# Mutating a nanobody against an AbiEi antitoxin domain

The target is the AbiEi antitoxin C-terminal domain-containing protein from Rhodococcus sp. NCIMB 12038.

Target sequence: MLPTVYSLEEPDTYDRCAAVSAWRPAAVLSRRTAAWLYGWLPEPTVVEATIPRGHRVTPPDWLRLYRRDLAPHSVSTVTLLPAVSPAQALFDCAVVMPERDVASLVDAELNRSVEPDEFRDLCLTHRGRHGTPTAQRLLRHASLRGVGTRARTRPRAQPSRIRTRAQPADEIIAAVRKRRRSRRPK

Starting nanobody, numbered sequentially along the chain: QVQLQESGGGLVQAGGSLRLSCAASGSISKIIITGWYRQAPGKEREFVAGIYRFGFTNYADSVKGRFTISRDNAKNTVYLQMNSLKPEDTAVYYCAVILRPVLGGPRPPPEDMDYWGQGTQVTVSS

The two are predicted to dock like this:
């Protein structure tokens, strides 16, 4: 139990995510929880987070911890909460979800909020591991169909961010901004 | 839907103080961030201060140390206490909120905000 974050009301998923980050600053929201934070999936019933290897802790029933080392570029920030990058989140979903459930998600987000090169690099890094063949198959199908190409034509339109000052968080911010603008006309 | 109503603007002498209020109604339990923004004539709307549901506060560099954002949950109202006001603080001040998690740093840009108030004028004379 995370004792310092209780309220009089039942905490919602965002409150639980914030509690995890306050309890373990090194924890990174991951998998379906990160996908929910990006607006891809419905609210999860269990918060999923990654912690560095070698950390020993017993989480409460509503929290699942995964011990792995994340590359620096695989960590981002969503409303100040550490979360895996969109590419890592999509890859995790492709690895852990049934293919039929994740196929439309991959088609929708690849080239929109997730760079195909970043997704491919994750597949290569995890070659031979469980679930990676599914992710590779989904990447090939999306590439052959050209899905998401139109949606991604704008995210790299900021020249100053491409070569010198671009960071994963800044690119994610830009992608989110364009998605919100196209969904919320004035 | 969230409705926001700002109040407390007006005319004040340089060095003076004002307190702005942002009363929220509607689906307010989902608010994650409440922010104050300002727009001077001929300029773009800019971040002034923000308060997160879990209590974190953040400020634009130009106002840090002079302005304080706070929240009264019983009244569903967020305040901006503005001290040591300067003529450069003259602007229309807007309250805005985010209801869903968004990517980004601690100073949400105007494009990320879901709902806006009507604005209140603050004028600081020499």
């Amino acid at each position: 139990m995370l004792p310092t974050v209780y309220s009089l009301e039942e905490p919602d998923t965002y409150d639980r995510c914030a509690a995890v980050s306050a309890w373990r600053p090194a924890a990174v929201l991951s998998r379906r929880t990160a996908a929910w934070l990006y607006g891809w999936l419905p609210e999860p019933t269990v918060v999923e987070a990654t912690i560095p290897r070698g950390h020993r802790v017993t989480p409460p029933d509503w929290l699942r911890l995964y011990r792995r080392d994340l590359a620096p570029h695989s960590v981002s920030t969503v409303t100040l909460l550490p979360a895996v990058s969109p590419a890592q989140a999509l890859f995790d979903c492709a690895v852990v979800m049934p293919e039929r459930d994740v196929a439309s998600l991959v088609d929708a987000e690849l080239n929109r909020s997730v760079e195909p090169d970043e997704f491919r690099d994750l597949c290569l890094t995890h070659r031979g591991r469980h679930g990676t063949p599914t992710a590779q198959r989904l990447l090939r199908h999306a590439s052959l169909r050209g899905v998401g190409t139109r949606a991604r034509t704008r995210p790299r339109a900021q020249p100053s961010r491409i070569r010198t000052r671009a960071q994963p968080a800044d690119e994610i911010i830009a992608a989110v901004r364009k998605r919100r603008r196209s969904r919320r006309p004035k | 839907q969230v409705q926001l109503q700002e109040s407390g603007g007006g005319l004040v002498q340089a060095g003076g103080s004002l307190r702005l209020s942002c009363a929220a109604s509607g689906s307010i339990s989902k608010i994650i961030i409440t922010g104050w923004y300002r727009q001077a004539p001929g300029k773009e709307r800019e971040f002034v201060a923000g308060i997160y549901r879990f209590g974190f506060t953040n400020y634009a560099d130009s106002v840090k140390g002079r302005f304080t954002i706070s929240r009264d949950n019983a009244k569903n109202t967020v305040y901006l206490q503005m001290n040591s006001l300067k003529p450069e603080d003259t602007a229309v001040y807007y309250c805005a909120v985010i209801l869903r998690p968004v990517l980004g740093g601690p100073r949400p840009p105007p494009e990320d905000m879901d709902y806006w108030g009507q604005g209140t004028q603050v004028t600081v004379s020499s």

All structures and binding effects here are computed predictions, and none comes from an experiment.

## CDR2 and CDR3 beside the target's L80 and Y38

Our first mutant combines F54H and P101R, and it gives a large predicted loss. In the baseline, the best design so far, F54 in CDR2 rests on the target's Y14 and L80, and P101 in CDR3 on its W36 and L37. Both replacements bring polarity to greasy surfaces, a likely cost, though the mutant has no reliable pose to inspect.

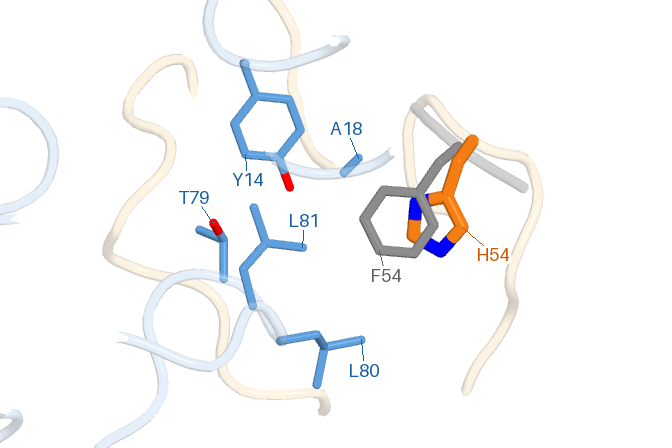
F54H overlaid on the baseline pose near target Y14 and L80, with the old side chain gray, the new one orange and target residues blue. These views use one predicted model apiece and draw its polar contacts as dashes; only those that persist from model to model count as bonds in the text.

With L103I and G104R, the modelled interaction gets weaker. The binder's L103 lies against target Y38 and V78, while G104 just grazes T77. The new pose is uncertain, but a branch nearer the backbone and a long charged neighbour may each fit poorly here.

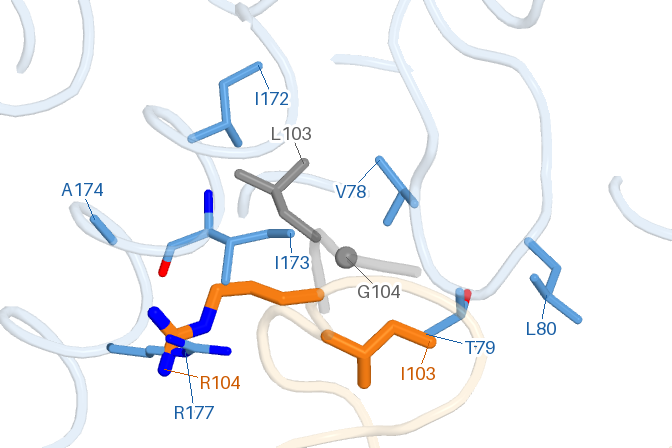
L103I and G104R overlaid on the baseline pose, near target V78, T79 and L80.

Y52S, L103W and E111D together come out behind in the prediction, with no dependable pose. Serine is too small to cover target T79 and L80 as Y52 does, and E111 has no lasting contact to lose. We cannot separate either change from the bulkier ring at 103.

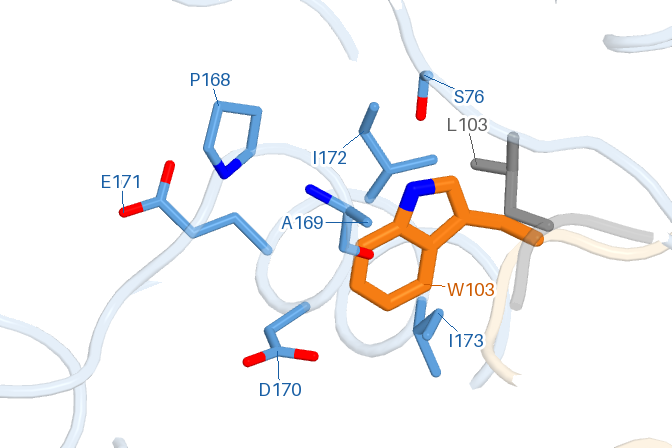
L103W overlaid on the baseline pose, near target S76 and I172.

A mutant carrying F54W, I98A and L103A is inferior by the score. Alanine probably gives up the leucine's packing on target Y38 and V78, while tryptophan asks for more room beside target Y14. The binder's I98 makes no consistent contact, and the mutant's placement is unresolved.

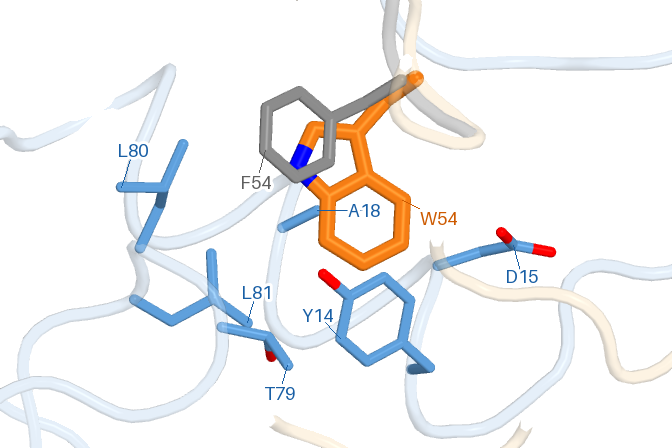
F54W overlaid on the baseline pose, near target Y14, A18 and L80.

Pairing L103W with D112Y is predicted to stabilize the complex, and this becomes the baseline. The pose shifts. Where leucine met target Y38 and V78, W103 spreads across Y38, P86, S113 and P159 and hydrogen bonds to S76. Y112 brushes target R156 and P159, where aspartate had no steady partner.

Tryptophan offers a broad face and a hydrogen-bond donor, which seems to suit this partly polar patch. But we have now seen it in a loss and a gain, so the accompanying mutations matter.

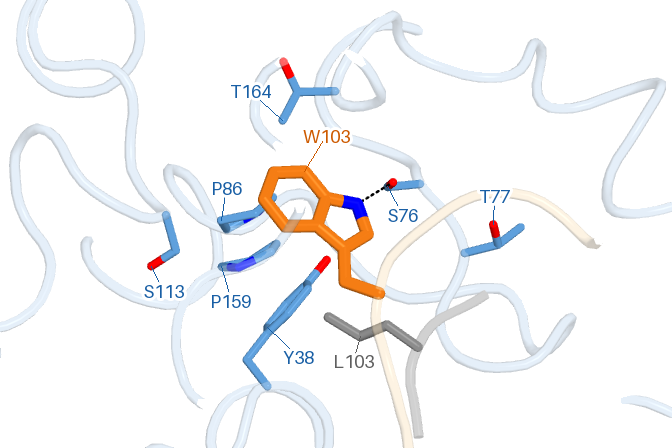
L103W among target Y38, S76, P86, S113 and P159.

## The loops around target Y14 and T79

F56I with R100V brings a large predicted loss. The binder's F56 leans on target L80, and R100 only skims T79. Both replacements branch close to the backbone and might disturb their loops, but without a trustworthy pose that remains a guess.

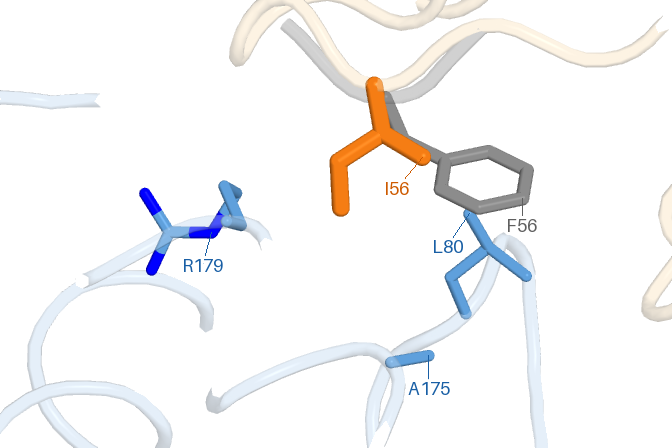
F56I overlaid on the baseline pose, near target L80, A175 and R179.

Next come S29G, F54M and G105E, which give a predicted gain and are all carried forward. Position 29 in CDR1 still grazes target D12, and 105 still has no regular partner. M54 only brushes target Y14, whereas phenylalanine packed on Y14, L80 and R179.

The mutated residues' contacts therefore don't explain the gain. The pose moves, however, letting the binder's I33 pack on target T79 and V102 gain a backbone hydrogen bond to it, so the benefit may be indirect.

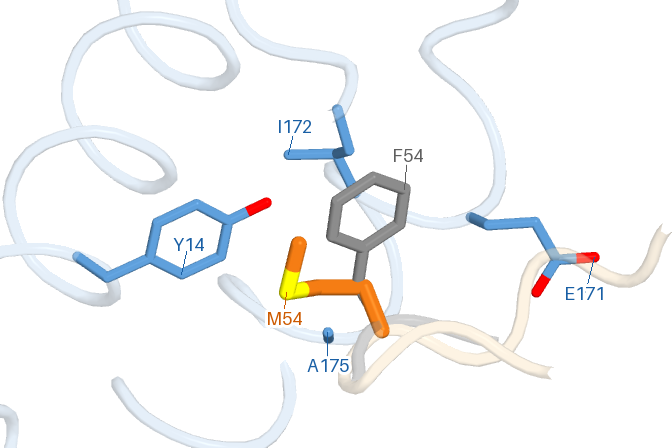
F54M, with the old binder overlaid on the new pose, near target Y14, E171 and I172.

When we combine Y52F and V102H, the modelled interaction gets much weaker and no clear pose emerges. The binder's Y52 covers target T79 and L80, and V102 bonds backbone to backbone with T79. Phenylalanine keeps the ring but drops the hydroxyl, while a bulkier, polar histidine could upset that backbone pairing.

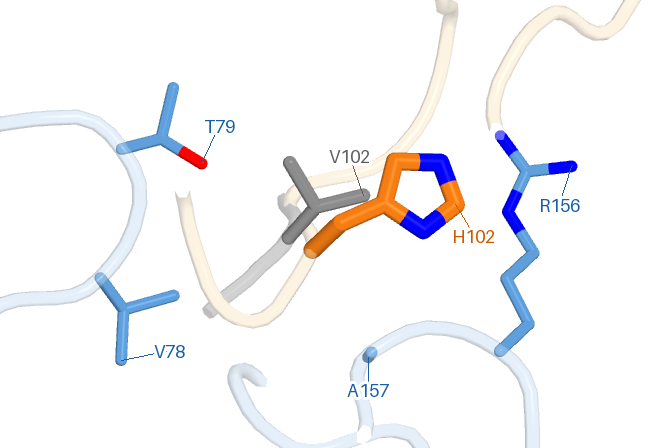
V102H overlaid on the baseline pose, near target V78, T79 and R156.

I28T with F56M comes out ahead in the prediction, giving us a new baseline. Position 28 has no stable contact before or after, and M56 rests on target L80 just as phenylalanine did. A flexible methionine may adapt better as the pose shifts, but the contacts offer no clear explanation.

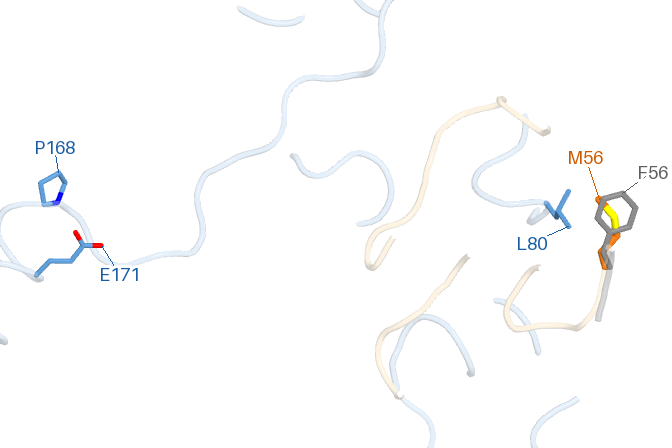
F56M near target L80, P168 and E171.

## CDR3 and the target loop around Q158

T57I and Y112D are predicted to destabilize the complex greatly. Position 57 stays out of steady contact. In this baseline, Y112 packs against target Q158 and hydrogen bonds to it, and the short aspartate does neither.

As the pose shifts, the binder's R100 and P101 also lose target R161, including P101's backbone hydrogen bond. That separates two positive arginines, but any relief appears too small to compensate.

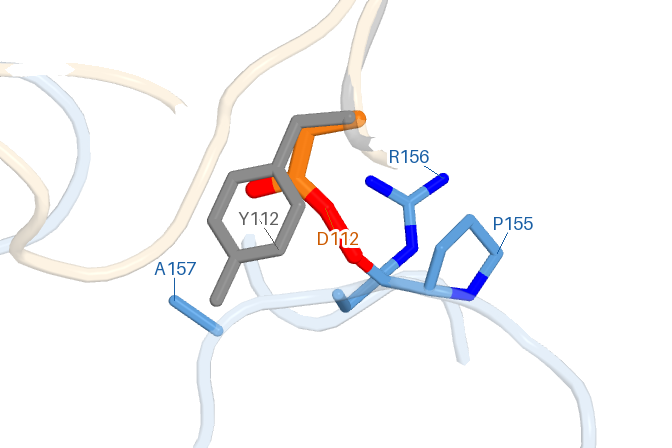
Y112D, with the old binder overlaid on the new pose, near target P155, R156 and A157.

The combination of I32L, V102P and Y112D is far inferior by the score and has no credible pose. I32 in CDR1 normally sits on target Y14 and T79, and leucine changes its shape. Proline lacks a backbone NH, which could break the pairing of position 102 with target T79, and the tyrosine that meets Q158 is gone too.

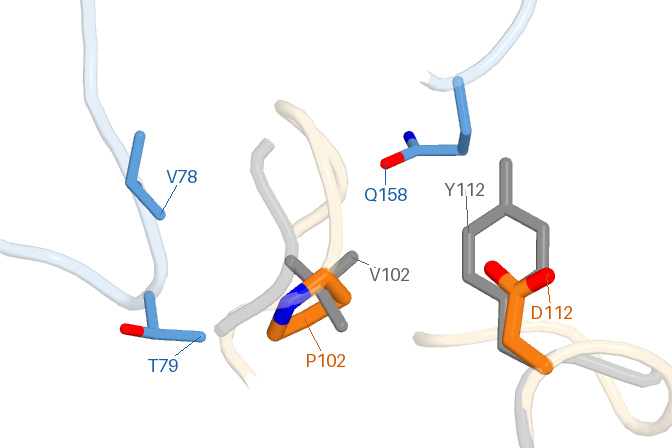
V102P and Y112D overlaid on the baseline pose, near target V78, T79 and Q158.

For I33V with Y112D, we see a predicted loss. Valine gives up a light touch on target T79, and aspartate again fails to hold Q158. In the shifted pose, the binder's P101 picks up target W36, but it and R100 let go of R161. Seeing that pattern again suggests that Y112 helps hold CDR3 against this target loop.

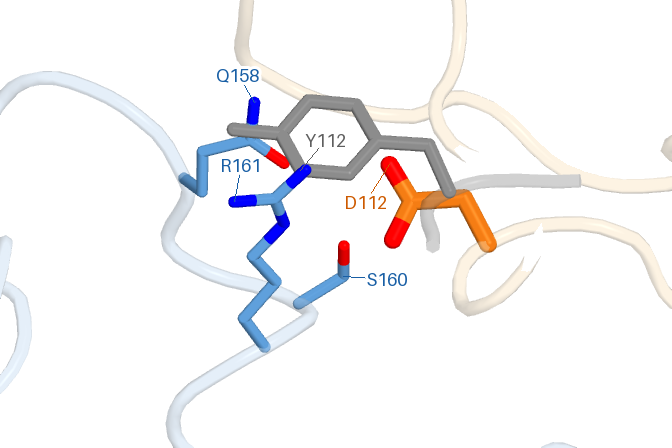
Y112D near target Q158, S160 and R161.

G29S, M54W and W103A fall far behind in the prediction, leaving the pose undetermined. The binder's G29 only grazes target D12, and M54 now rests on Y14 and A18. W103 packs against target Y38, P86, S113, R156, Q158 and P159, with hydrogen bonds to S76 and, through the backbone, Q158. Alanine cannot fill that space, which makes it the leading suspect.

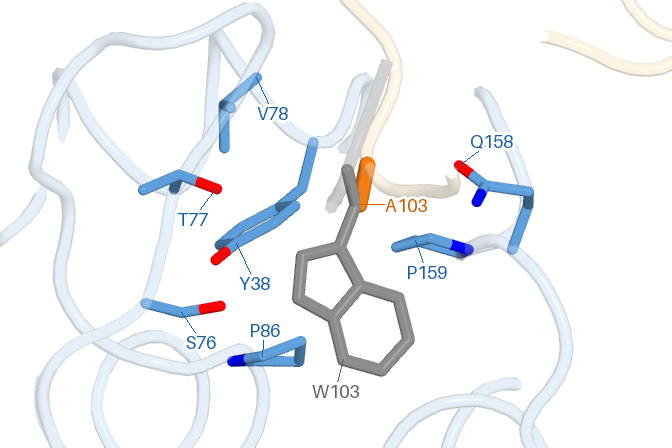
W103A overlaid on the baseline pose, near target Y38, S76, P86 and P159.

With M54W and Y112H, the modelled interaction becomes much weaker. W54 keeps the target's Y14 and A18 and adds L81, and the binder's P101 reaches Y14 as the pose moves. Yet H112 loses target Q158, and the R161 contacts vanish again. Extra packing near the helix apparently cannot make up for that, and histidine seems a poor stand-in for the longer tyrosine.

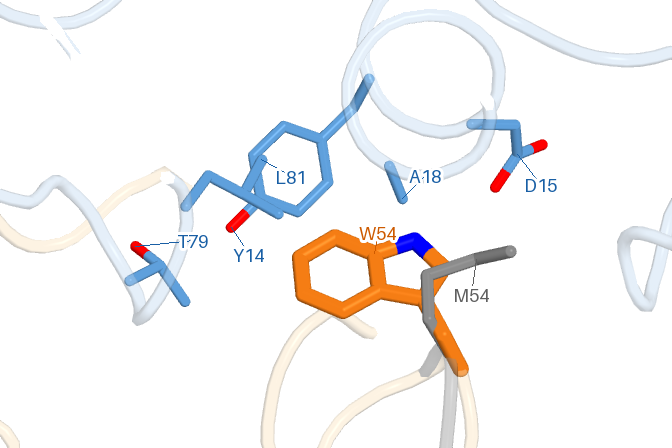
M54W, with the old binder overlaid on the new pose, near target Y14, A18 and L81.

## Target T79 and the neighbouring helices

Putting I33L, Y52E and V102P together produces a large predicted loss. The binder's I33, Y52 and V102 all touch target T79, although I33 does so only lightly. With no reliable pose, we can only infer that charge beside the target's hydrophobic L80, or proline in the backbone pairing, is costly.

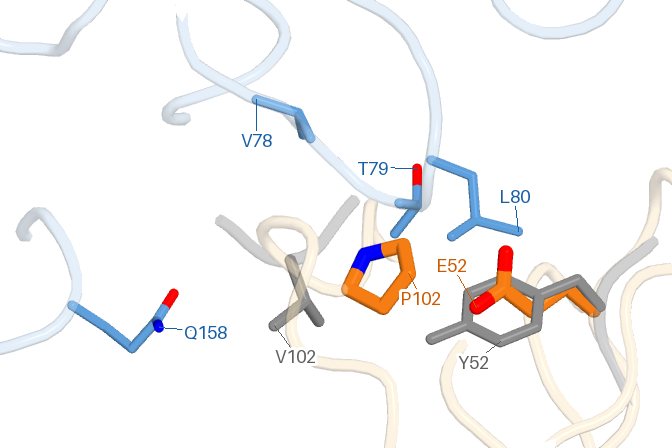
V102P and Y52E overlaid on the baseline pose, near target V78, T79 and L80.

R53Q with P101R is predicted to destabilize the complex severely, and the binder finds no convincing position. R53 in CDR2 forms salt bridges with target D12 and D15 and lies against Y14, and neutral glutamine cannot supply that charge pairing. P101 rests on target L37 with its backbone bonded to R161, so arginine here might add repulsion as well as loosen the loop.

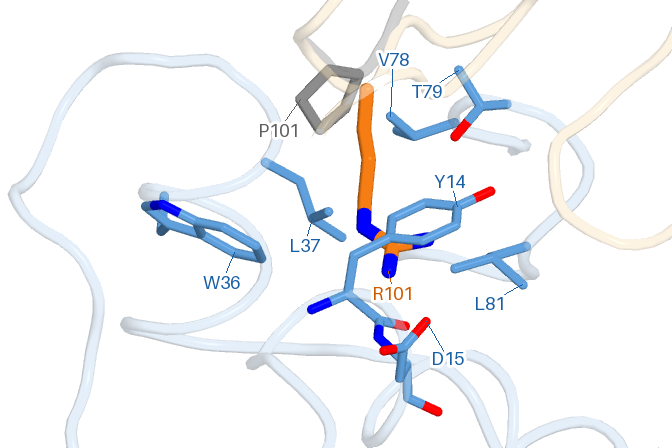
P101R overlaid on the baseline pose, near target Y14, W36 and L37.

I33V and V102G come out well behind in the prediction. The binder's I33 has only a glancing contact with target T79, whereas V102 both packs on it and bonds to its backbone. Glycine can still make backbone bonds, so valine's bulk and stiffness may matter too, though the pose is too uncertain to tell.

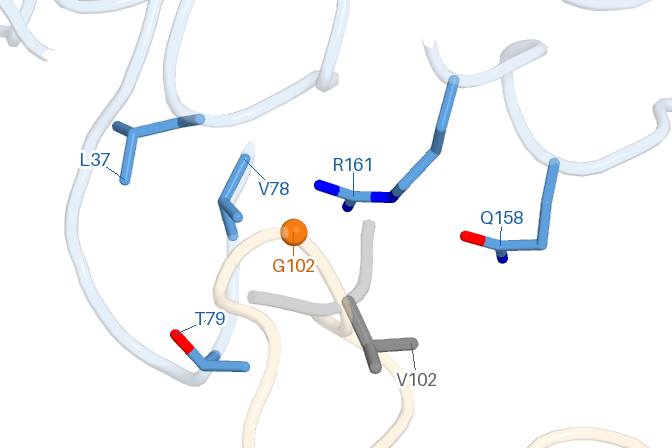
V102G overlaid on the baseline pose, near target V78, T79 and Q158.

A mutant with I32M, G55N and Y112I scores far below the baseline, again without a firm pose. Methionine reshapes the side chain resting on target Y14 and T79, and isoleucine has no hydroxyl to offer target Q158. G55 has no lasting contact, though it may help CDR2 turn. Any of the three could contribute.

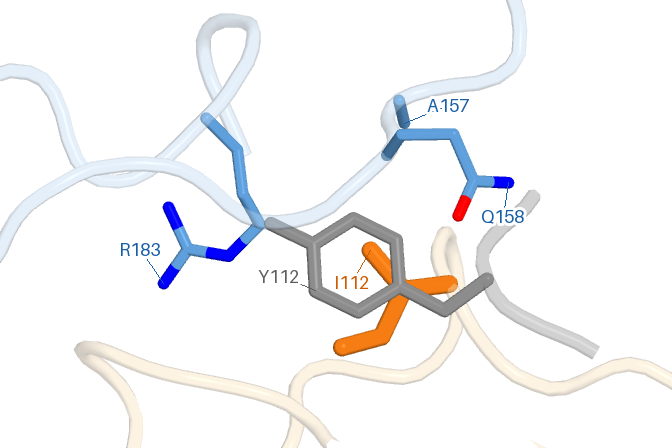
Y112I near target A157, Q158 and R183.

## What this target wants from a binder

The best design overall carries I28T, S29G, F54M, F56M, L103W, G105E and D112Y. It represents a large predicted gain over the start, with moderate confidence in its modelled interface.

Final sequence: QVQLQESGGGLVQAGGSLRLSCAASGSTGKIIITGWYRQAPGKEREFVAGIYRMGMTNYADSVKGRFTISRDNAKNTVYLQMNSLKPEDTAVYYCAVILRPVWGEPRPPPEYMDYWGQGTQVTVSS

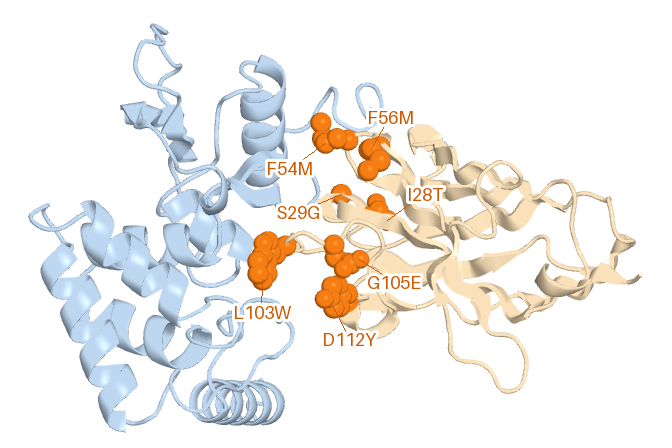
The final complex, with the target pale blue, the binder pale orange and side chains that differ from the start as orange spheres.

Mutations always come in groups here, so each preference is an inference. In CDR3, the predictions favor a broad, hydrogen-bonding tryptophan at 103, between target Y38, S76 and P159, and a tyrosine at 112 that reaches target Q158. They favor keeping P101 against target L37 and R161, along with V102 and G104, whose backbones pair with target T79 and T77.

In the other loops, they favor I32 and Y52 around target T79, a positive R53 facing target D12 and D15, and flexible, hydrophobic methionines at 54 and 56, against the target's Y14 helix and L80 respectively.

The predictions argue against mutants that shrink 103, replace Y112 with aspartate, histidine or isoleucine, put arginine at 101, or swap V102 for proline, glycine or histidine. They also caution against judging a mutation by its own contacts alone, since a shift in pose can cost contacts elsewhere.